User: The target is an HTH gntR-type domain-containing protein: MSALDTALHGLRALIADGALRPGDRLPSEGELCERLGVSRGSLREAIRMLAALGVLDTRHGSGSYVSELRAADLIGSLSLTVGLLPMAGVLELTELRRVLEPHAAALAAARIDDETVEALDRVLDEIEATTDFEAQSRLDHEFHMAISGVAGNEALTSLIDVLRSRSRAYRISDPEDAAELKVHSDAGHRAILRGLAAADPVAASAAASAHVAYTEYWVRRYSGLED

The starting binder is a nanobody: QVQLQESGGGLVQAGGSLRLSCAASGRPFSIELMGWYRQAPGKERELVATIYSGGITYYADSVRGRFTIARDNAKNTVYLQMNSLNPEDTAVYYCNAFVQDLDTGRYGPYWGQGTQVTVSS

A model of the two together, with the target as the first chain:
């Protein structure tokens, strides 16, 4: 077992056993090195790895803390690696989105209030009015994340965010294809919102499923993975 | 492969009505949505109406209140009832279905050949 593995296992065990609780500040490096039987170099490397995994939160000038250890914190760390996926991997993520986003829309339809429906309506007005790709991508993400946020499951919201992050980078260069995608996307957004406004989980889910499936079609078409 | 068969176009006087239909057939498929587009001479193709598998409908602002889309799942057929037609509705109307091909698992749009609707003033 490497010194790094010993440090990782030891820190994980302190947290798992309850010796370090969510929000706790870590003991000094000297104390941890002594308790775990590892060098400072190995300990620092283990701390950086656990911070990247969302287990620890390193605060500027204040040391390291155990994170709140919410599912959302741990899931959110996946965004570091999802961006590395080749396009075949992006298609696999889109298949997961077809399961999760319709479910989030169904839950949102049961819970959404009129104020939020009106806010989403205004976001869609902005999407429809803009031609700037970056603005459209940001507003599109805002729309979908707001819906998943209403569903009330932070782990679900965090996972959808991660799954969407890679596909948001995708851009269609052909102007006619980009225009066709926008027409369908704008219509799909309105269909989802109508399901939400009607408090109809089945309708909202079906619209969200179609919307993600349409995204999958364009990703496959422009990725070169036609077969 | 999926085939779309359109019917119901023609010539009609302003204020009149037409009903378009489009039947989907072919090898096994799952239809996510069906709908109608139109293209007038010299203009871009525009979305007119769609109906989702869950029953939600969408209408372009230019036809809302005048056109009604409906779906007969038993026949895999979508209808567009067009009322209070005016000359600006003159266009080739295309049926569209967005489907999953069950043989390949892939999604894609399928288009009919188009049917001419002409509204005389």
């Amino acid at each position: 077992m490497s010194a790094l593995d010993t440090a990782l296992h030891g820190l994980r065990a302190l947290i798992a056993d309850g010796a370090l609780r969510p929000g706790d500040r870590l003991p000094s490096e000297g104390e941890l090195c002594e308790r775990l039987g590892v060098s400072r170099g190995s300990l620092r490397e283990a701390i950086r790895m656990l911070a990247a995994l969302g287990v620890l939160d390193t605060r500027h000038g204040s040391g390291s803390y155990v994170s709140e250890l919410r599912a959302a914190d741990l899931i959110g760390s996946l965004s570091l690696t999802v961006g590395l996926l080749p396009m075949a991997g992006v298609l696999e993520l889109t298949e997961l989105r077809r399961v999760l986003e319709p479910h989030a829309a169904a839950l949102a339809a049961a819970r959404i209030d009129d104020e939020t429906v009106e806010a989403l309506d205004r976001v869609l007005d902005e999407i429809e009015a803009t031609t700037d790709f970056e603005a459209q991508s940001r507003l599109d993400h805002e729309f979908h994340m707001a819906i998943s946020g209403v569903a009330g499951n932070e782990a679900l919201t965090s996972l959808i965010d991660v799954l969407r992050s890679r596909s948001r980078a995708y851009r269609i260069s052909d102007p006619e294809d980009a225009a066709e995608l926008k027409v369908h996307s704008d219509a799909g957004h309105r269909a989802i919102l109508r399901g939400l406004a009607a408090a109809d989980p089945v309708a909202a889910s079906a619209a969200a499923s179609a919307h993600v499936a349409y995204t999958e079609y364009w990703v496959r078409r422009y990725s070169g993975l036609e077969d | 492969q999926v085939q779309l068969q359109e019917s119901g176009g023609g010539l009609v006087q302003a204020g009149g009505s037409l009903r378009l239909s489009c039947a989907a057939s072919g090898r096994p498929f799952s239809i996510e949505l069906m709908g109608w587009y139109r293209q007038a001479p010299g203009k871009e193709r525009e979305l007119v109406a769609t109906i989702y598998s869950g029953g939600i409908t969408y209408y372009a602002d230019s036809v809302r209140g005048r056109f009604t889309i409906a779906r007969d799942n038993a026949k895999n057929t979508v209808y567009l009832q067009m009322n209070s037609l005016n000359p600006e509705d003159t266009a080739v109307y295309y049926c569209n279905a967005f489907v999953q091909d069950l043989d390949t698992g892939r999604y894609g749009p399928y288009w009919g050949q188009g049917t001419q609707v002409t509204v005389s003033s």

Where do they meet?

Model: On a helical face of the target, spanning Glu180 to Arg220 and including Arg98. Numbering is sequential along each chain, not an antibody scheme. Arg98 and everything from 180 up belong to the target, and the other residues discussed belong to the binder. All structures and binding effects here are model predictions, not experimental findings. Each mutant is built on and compared with the incumbent, the best design so far.

User: In CDR2, Tyr52 rests on Ala191 and Ala210, while Gly54 grazes Ala203 and Ala206. Is Y52F with G54I favourable?

Model: No, it is predicted to be highly unfavourable. No reliable binding arrangement emerges, so the lost hydroxyl and the added branched side chain cannot be judged separately.

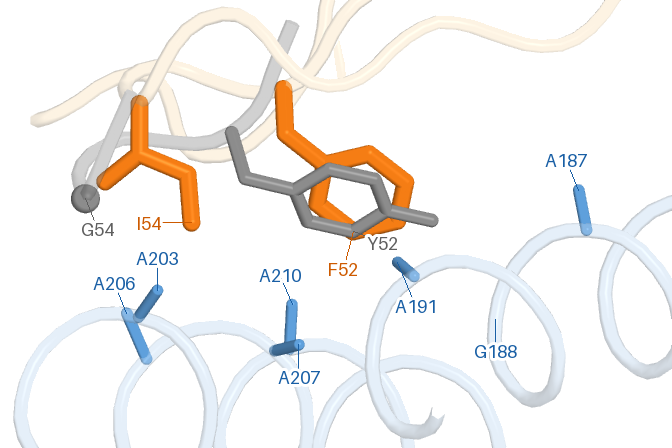
Y52F and G54I near target Ala191, Ala203, Ala206 and Ala210, with old side chains gray, new ones orange and target residues blue. Only one of the repeated predictions is pictured each time, with dashes for its possible hydrogen bonds; the description keeps to bonds found in a majority of the models.

User: In CDR3, Arg106 lies against the like-charged Arg220 and against Glu226, hydrogen bonding to the latter's backbone. Pro109 sits on Tyr217. Is R106W with P109H an improvement?

Model: No, a large predicted regression, with no dependable pose. Tryptophan may be too bulky, or proline's rigidity may matter.

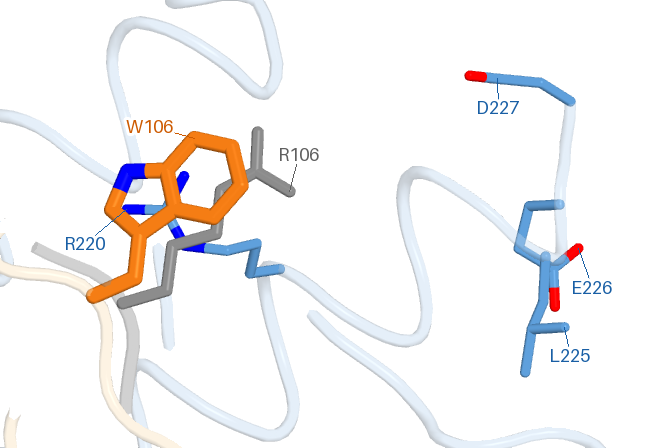
R106W beside target Arg220 and Glu226.

User: Gly108 only brushes Tyr217. Is weaker binding predicted for G108S with R106L, again replacing the arginine beside Arg220 and Glu226?

Model: No, comparable binding is expected. Leu106 keeps the Arg220 contact but loses Glu226, and Ser108 skims Tyr217 and Arg220. Tyr107 gains a backbone hydrogen bond to Arg220 and leaves Glu216. Gains and losses may cancel, and the starting design stays.

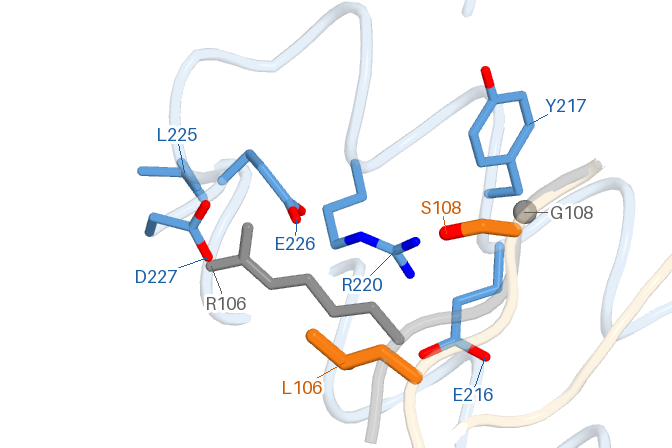
R106L and G108S near target Tyr217, Arg220 and Glu226.

User: Is G54Y alone favourable, at the glycine bordering Ala203 and Ala206?

Model: It is predicted to be neutral, and is not kept. Tyr54 lies against Val202 and Ala206, so a ring fits, but the extra contact brings no evident benefit.

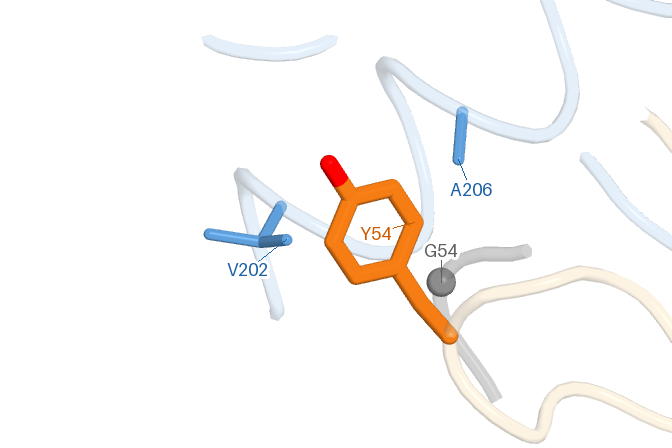
G54Y beside target Val202 and Ala206.

User: Tyr107 hydrogen bonds to Arg98 and presses against it, Ala213 and Glu216. Does Y107W improve things, paired with G54T at that lightly touching glycine?

Model: No, the prediction is a regression, and the binder's placement is uncertain. The larger ring may crowd its site, or branched threonine may strain the CDR2 turn.

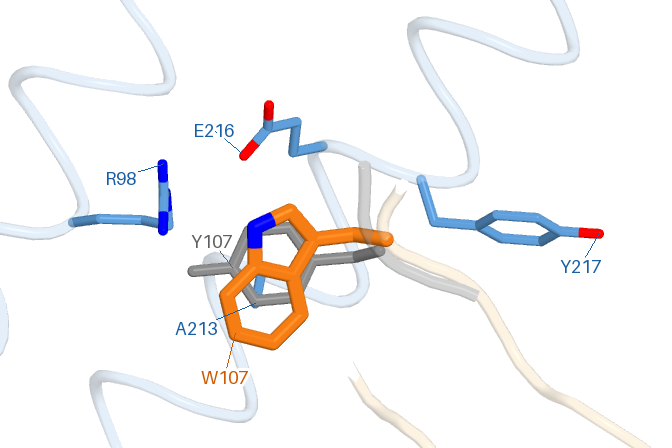
Y107W near target Arg98, Ala213 and Glu216.

User: Phe98 in CDR3 nestles against Ala213, Tyr214 and Tyr217. Is F98G expected to weaken binding, together with G108S at the edge of Tyr217?

Model: Yes, much weaker binding is predicted, with no trustworthy pose. Since an earlier mutant tolerates Ser108, suspicion falls on the missing ring.

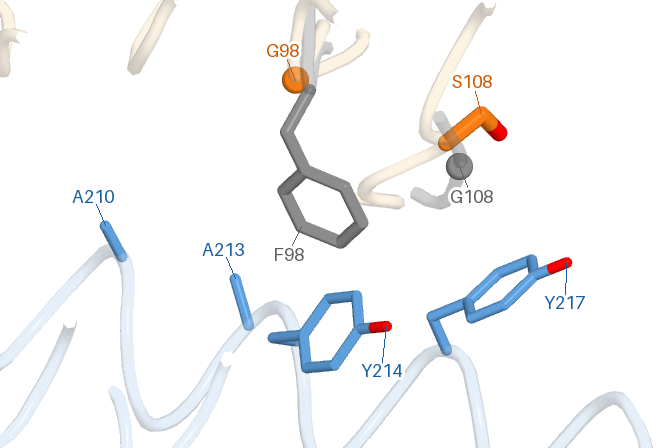
F98G and G108S near target Ala213, Tyr214 and Tyr217.

User: Is F98S alone favourable at that same patch?

Model: No, it is predicted to be strongly unfavourable, again without a settled pose. This isolates position 98: small, polar serine probably cannot cover the nonpolar surface of the alanine and two tyrosines.

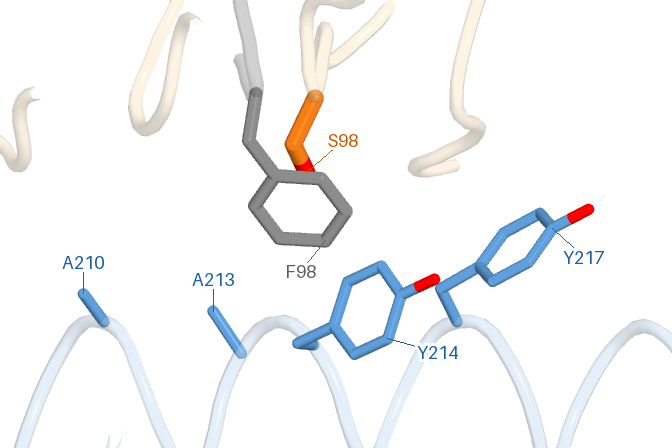
F98S near target Ala213, Tyr214 and Tyr217.

User: Is R106Y an improvement on the arginine touching Arg220 and Glu226?

Model: No, it is a modelled regression, with no convincing arrangement. Both mutants with a ring here fare poorly while the leucine mutant holds level, suggesting that shape matters more than charge.

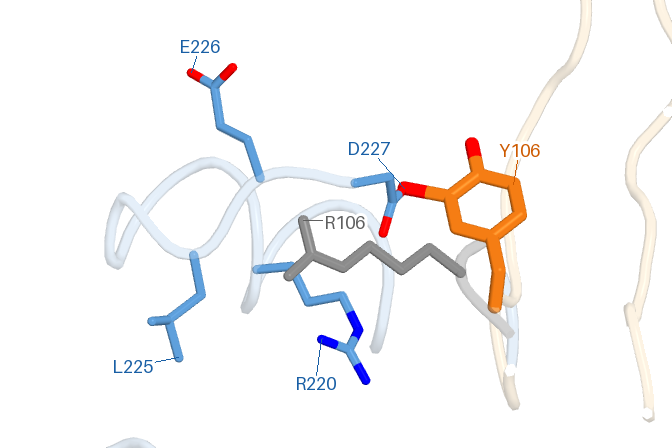
R106Y beside target Arg220 and Glu226.

User: Thr57 in CDR2 hydrogen bonds to Arg194 through its backbone, and Gly108 grazes Tyr217. Is T57S with G108A predicted to bind less well?

Model: No, better binding is expected, and this becomes the incumbent. Both contacts persist, and Tyr107 slips off Glu216, which hardly explains a gain. Alanine might stiffen CDR3, but neither substitution is isolated.

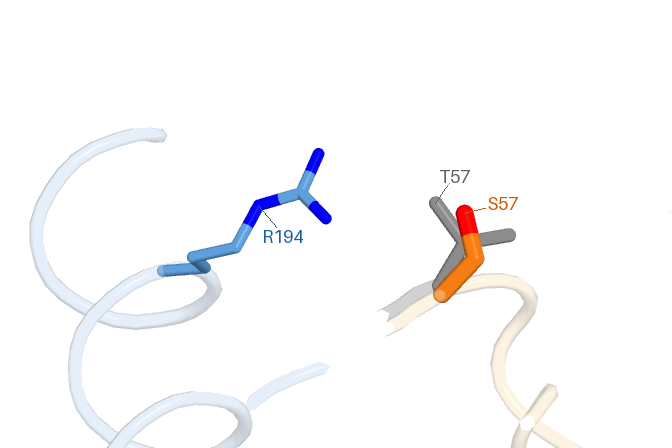
T57S beside target Arg194.

User: Leu33 in CDR1 just reaches Ala210, and Gly105 in CDR3 skims Arg98 and Glu216. Is L33P with G105H favourable?

Model: No, unfavourable in the prediction. Pro33 has no lasting target contact, and His105 only brushes Arg98. Introducing proline or replacing glycine could each restrict a loop awkwardly.

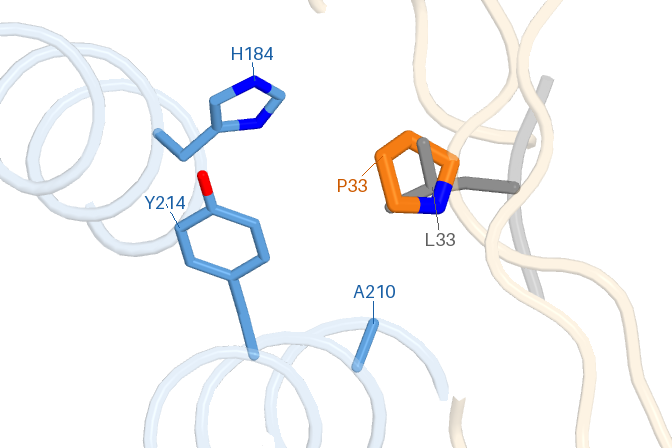
L33P near target His184, Ala210 and Tyr214.

User: Glu32 in CDR1 now lightly touches Ser209 and Ala210, while Tyr52 covers Ala191, Ala207 and Ala210. Is E32S with Y52N an improvement?

Model: No, a large computed regression, with no reliable pose. Asparagine is probably a poor cover for those alanines, though E32S may contribute.

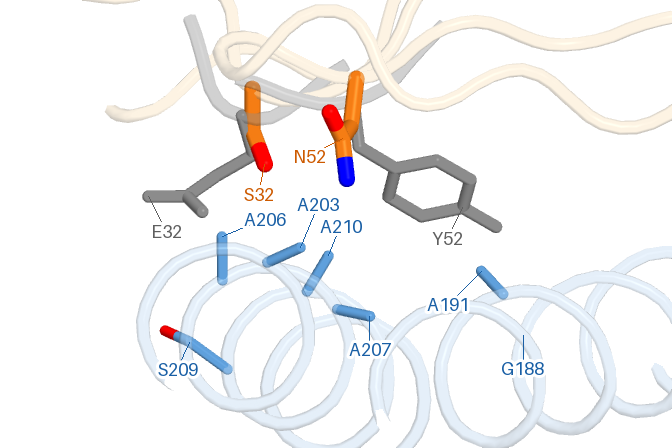
Y52N and E32S near target Ala191, Ala207, Ser209 and Ala210.

User: Ile56 in CDR2 contacts Ala191, Arg194 and Ala203. Tyr107 lies on Arg98 and Ala213, hydrogen bonding to the arginine. Is I56A with Y107F expected to weaken binding?

Model: No, better binding is predicted, and both substitutions join the incumbent. Ala56 only grazes Ala191 and Ala203. Phe107 gives up the hydrogen bond but rests on Arg98, Ala213 and Glu216. Less bulk may let the loops settle better, though the credit cannot be divided.

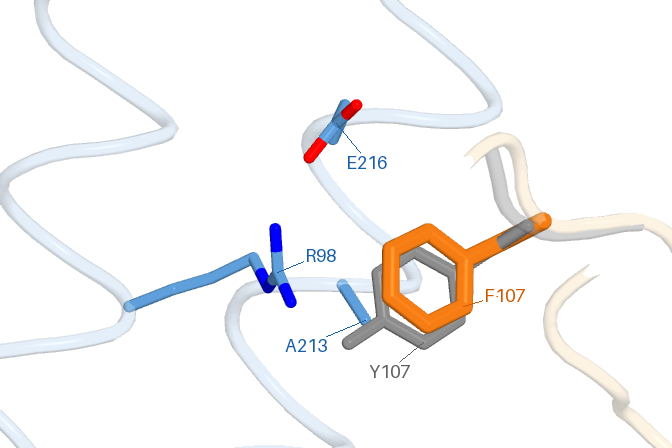
Y107F among target Arg98, Ala213 and Glu216.

User: Is L33F favourable, where leucine scarcely reaches Ala210?

Model: Yes, it is predicted to be favourable and is carried forward. Phe33 meets His184 and Tyr214, and Tyr52 gains a hydrogen bond to the backbone of Gly188. The phenyl ring probably fills space against two target rings that leucine leaves open.

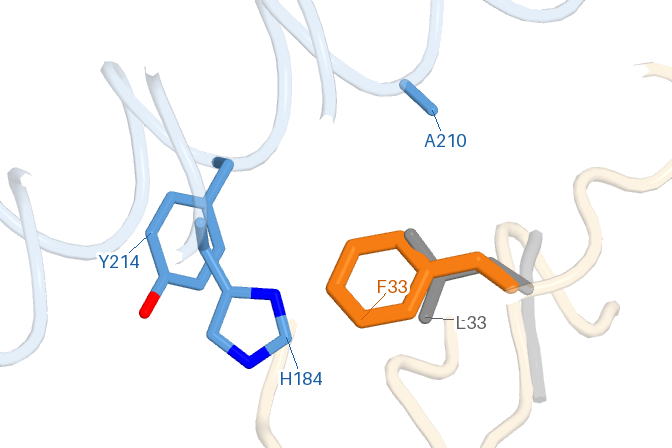
L33F near target His184, Ala210 and Tyr214.

User: Ser57 hydrogen bonds to Arg194. Is S57K an improvement?

Model: No, predicted binding is neither better nor worse, so serine stays. Lys57 bonds to Arg194 through its backbone, while Tyr52 loses Ala207. A bond available to the backbone may explain why this position accepts different side chains.

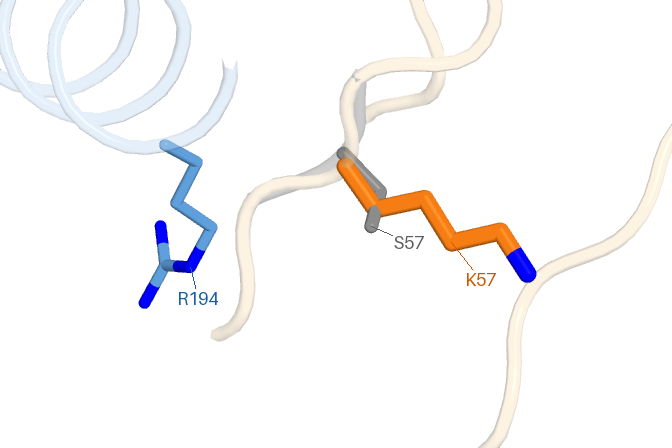
S57K beside target Arg194.

User: Phe98 touches Ala213, Tyr214 and Tyr217, and Phe107 touches Arg98, Ala213 and Glu216. Would F98L with F107L be expected to bind less well?

Model: Yes, weaker binding is predicted. Leu98 loses Tyr217 and Leu107 loses Arg98, although Glu32 gains a salt bridge to Arg98 and contact with Ala213. Leucine stays hydrophobic but seems to lack the rings' reach and flat faces.

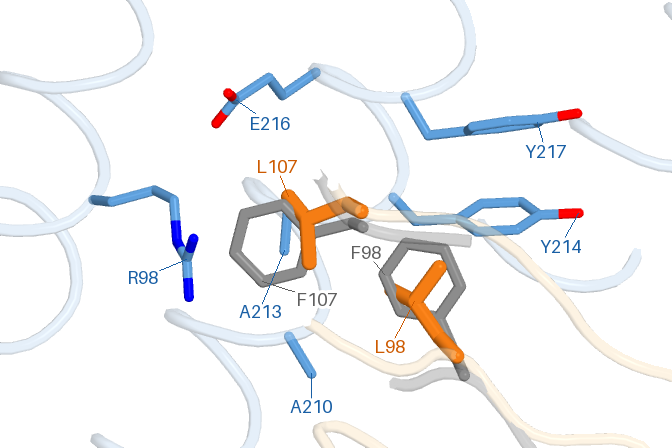
F98L and F107L near target Arg98, Ala213, Tyr214 and Tyr217.

User: Phe33 lies against His184 and Tyr214, and Ala56 now sits on Ala191. Is F33S with A56Q favourable?

Model: No, it is predicted to be markedly unfavourable. Ser33 merely brushes Tyr214, Gln56 shifts to Arg194, Gly195 and Ala203, and Tyr52 loses Ala207. Removing the helpful ring probably hurts, and glutamine may also displace CDR2.

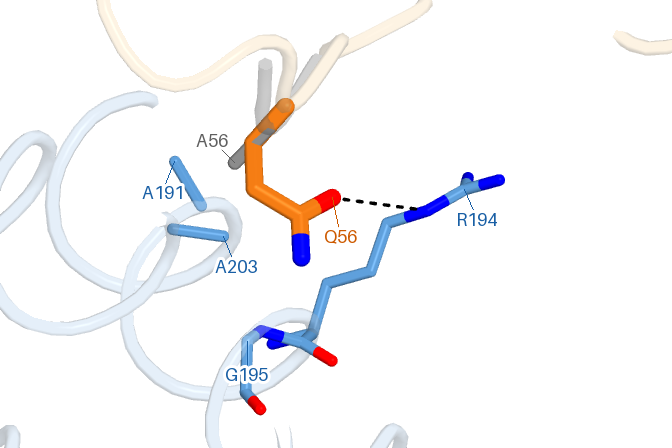
A56Q near target Ala191, Arg194, Gly195 and Ala203.

User: Gly54 skirts Val202, Ala203 and Ala206, and Phe107 rests on Arg98, Ala213 and Glu216. Is G54W with F107Y an improvement?

Model: No, a large predicted regression. Tyr107 recovers the Arg98 hydrogen bond but leaves Glu216. Trp54 contacts Ala203, Ala206 and Ala207, while Tyr52 loses Gly188 and Ala207, and Ala56 loses Ala191. Tryptophan may pry its neighbours away, though the reversion at 107 could share the cost.

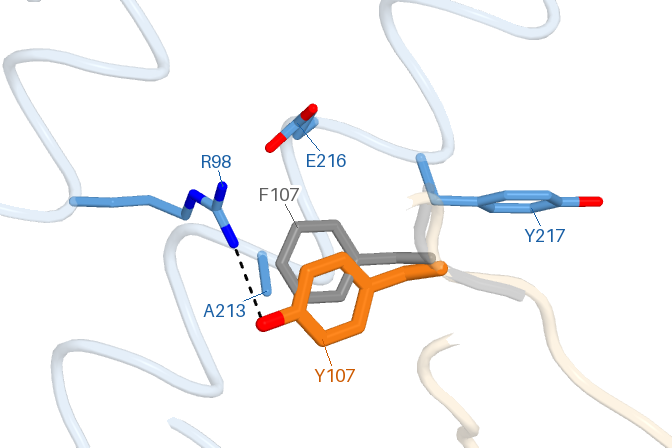
F107Y near target Arg98, Ala213 and Glu216.

User: Which design comes out best overall?

Model: The incumbent carrying L33F, I56A, T57S, Y107F and G108A. It is predicted to bind far better than the start, with a confidently modelled interface.

Its sequence is: QVQLQESGGGLVQAGGSLRLSCAASGRPFSIEFMGWYRQAPGKERELVATIYSGGASYYADSVRGRFTIARDNAKNTVYLQMNSLNPEDTAVYYCNAFVQDLDTGRFAPYWGQGTQVTVSS

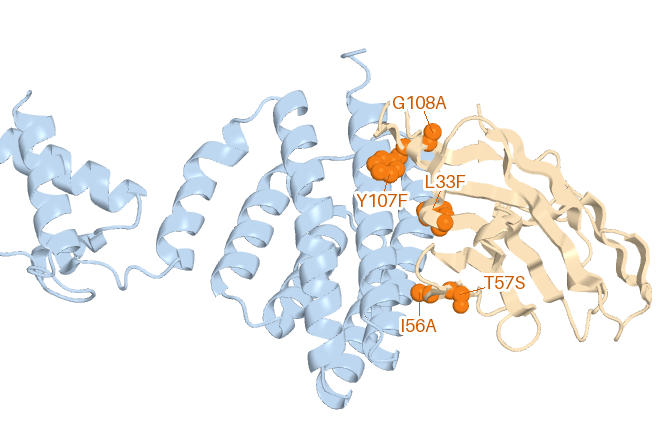
The final complex, with the target pale blue, the binder pale orange and side chains that differ from the start as orange spheres.

User: What does this target want from a binder?

Model: The predictions favour aromatic rings laid over its alanine-rich helices: Phe98 on Ala213, Tyr214 and Tyr217; Phe33 on His184 and Tyr214; and Phe107 on Arg98, Ala213 and Glu216. Tyr52 covers Ala191, Ala207 and Ala210 and bonds to Gly188. The evidence is cleanest at 33 and 98, where single substitutions isolate the effect.

Around these rings, the favoured design has small side chains at 56, 57 and 108, keeps a hydrogen bond to Arg194, and sets Pro109 on Tyr217. Tyr37 on His184, Leu47 on Val183 and Tyr58 on Ala187 and Arg190 also contribute contacts but are never varied.

The predictions argue against shrinking the core rings or placing an aromatic at 106 and, less certainly because those substitutions come in pairs, against tryptophan at 54 or 107. An added contact or hydrogen bond does not by itself signal better predicted binding, especially when neighbouring residues lose their hold.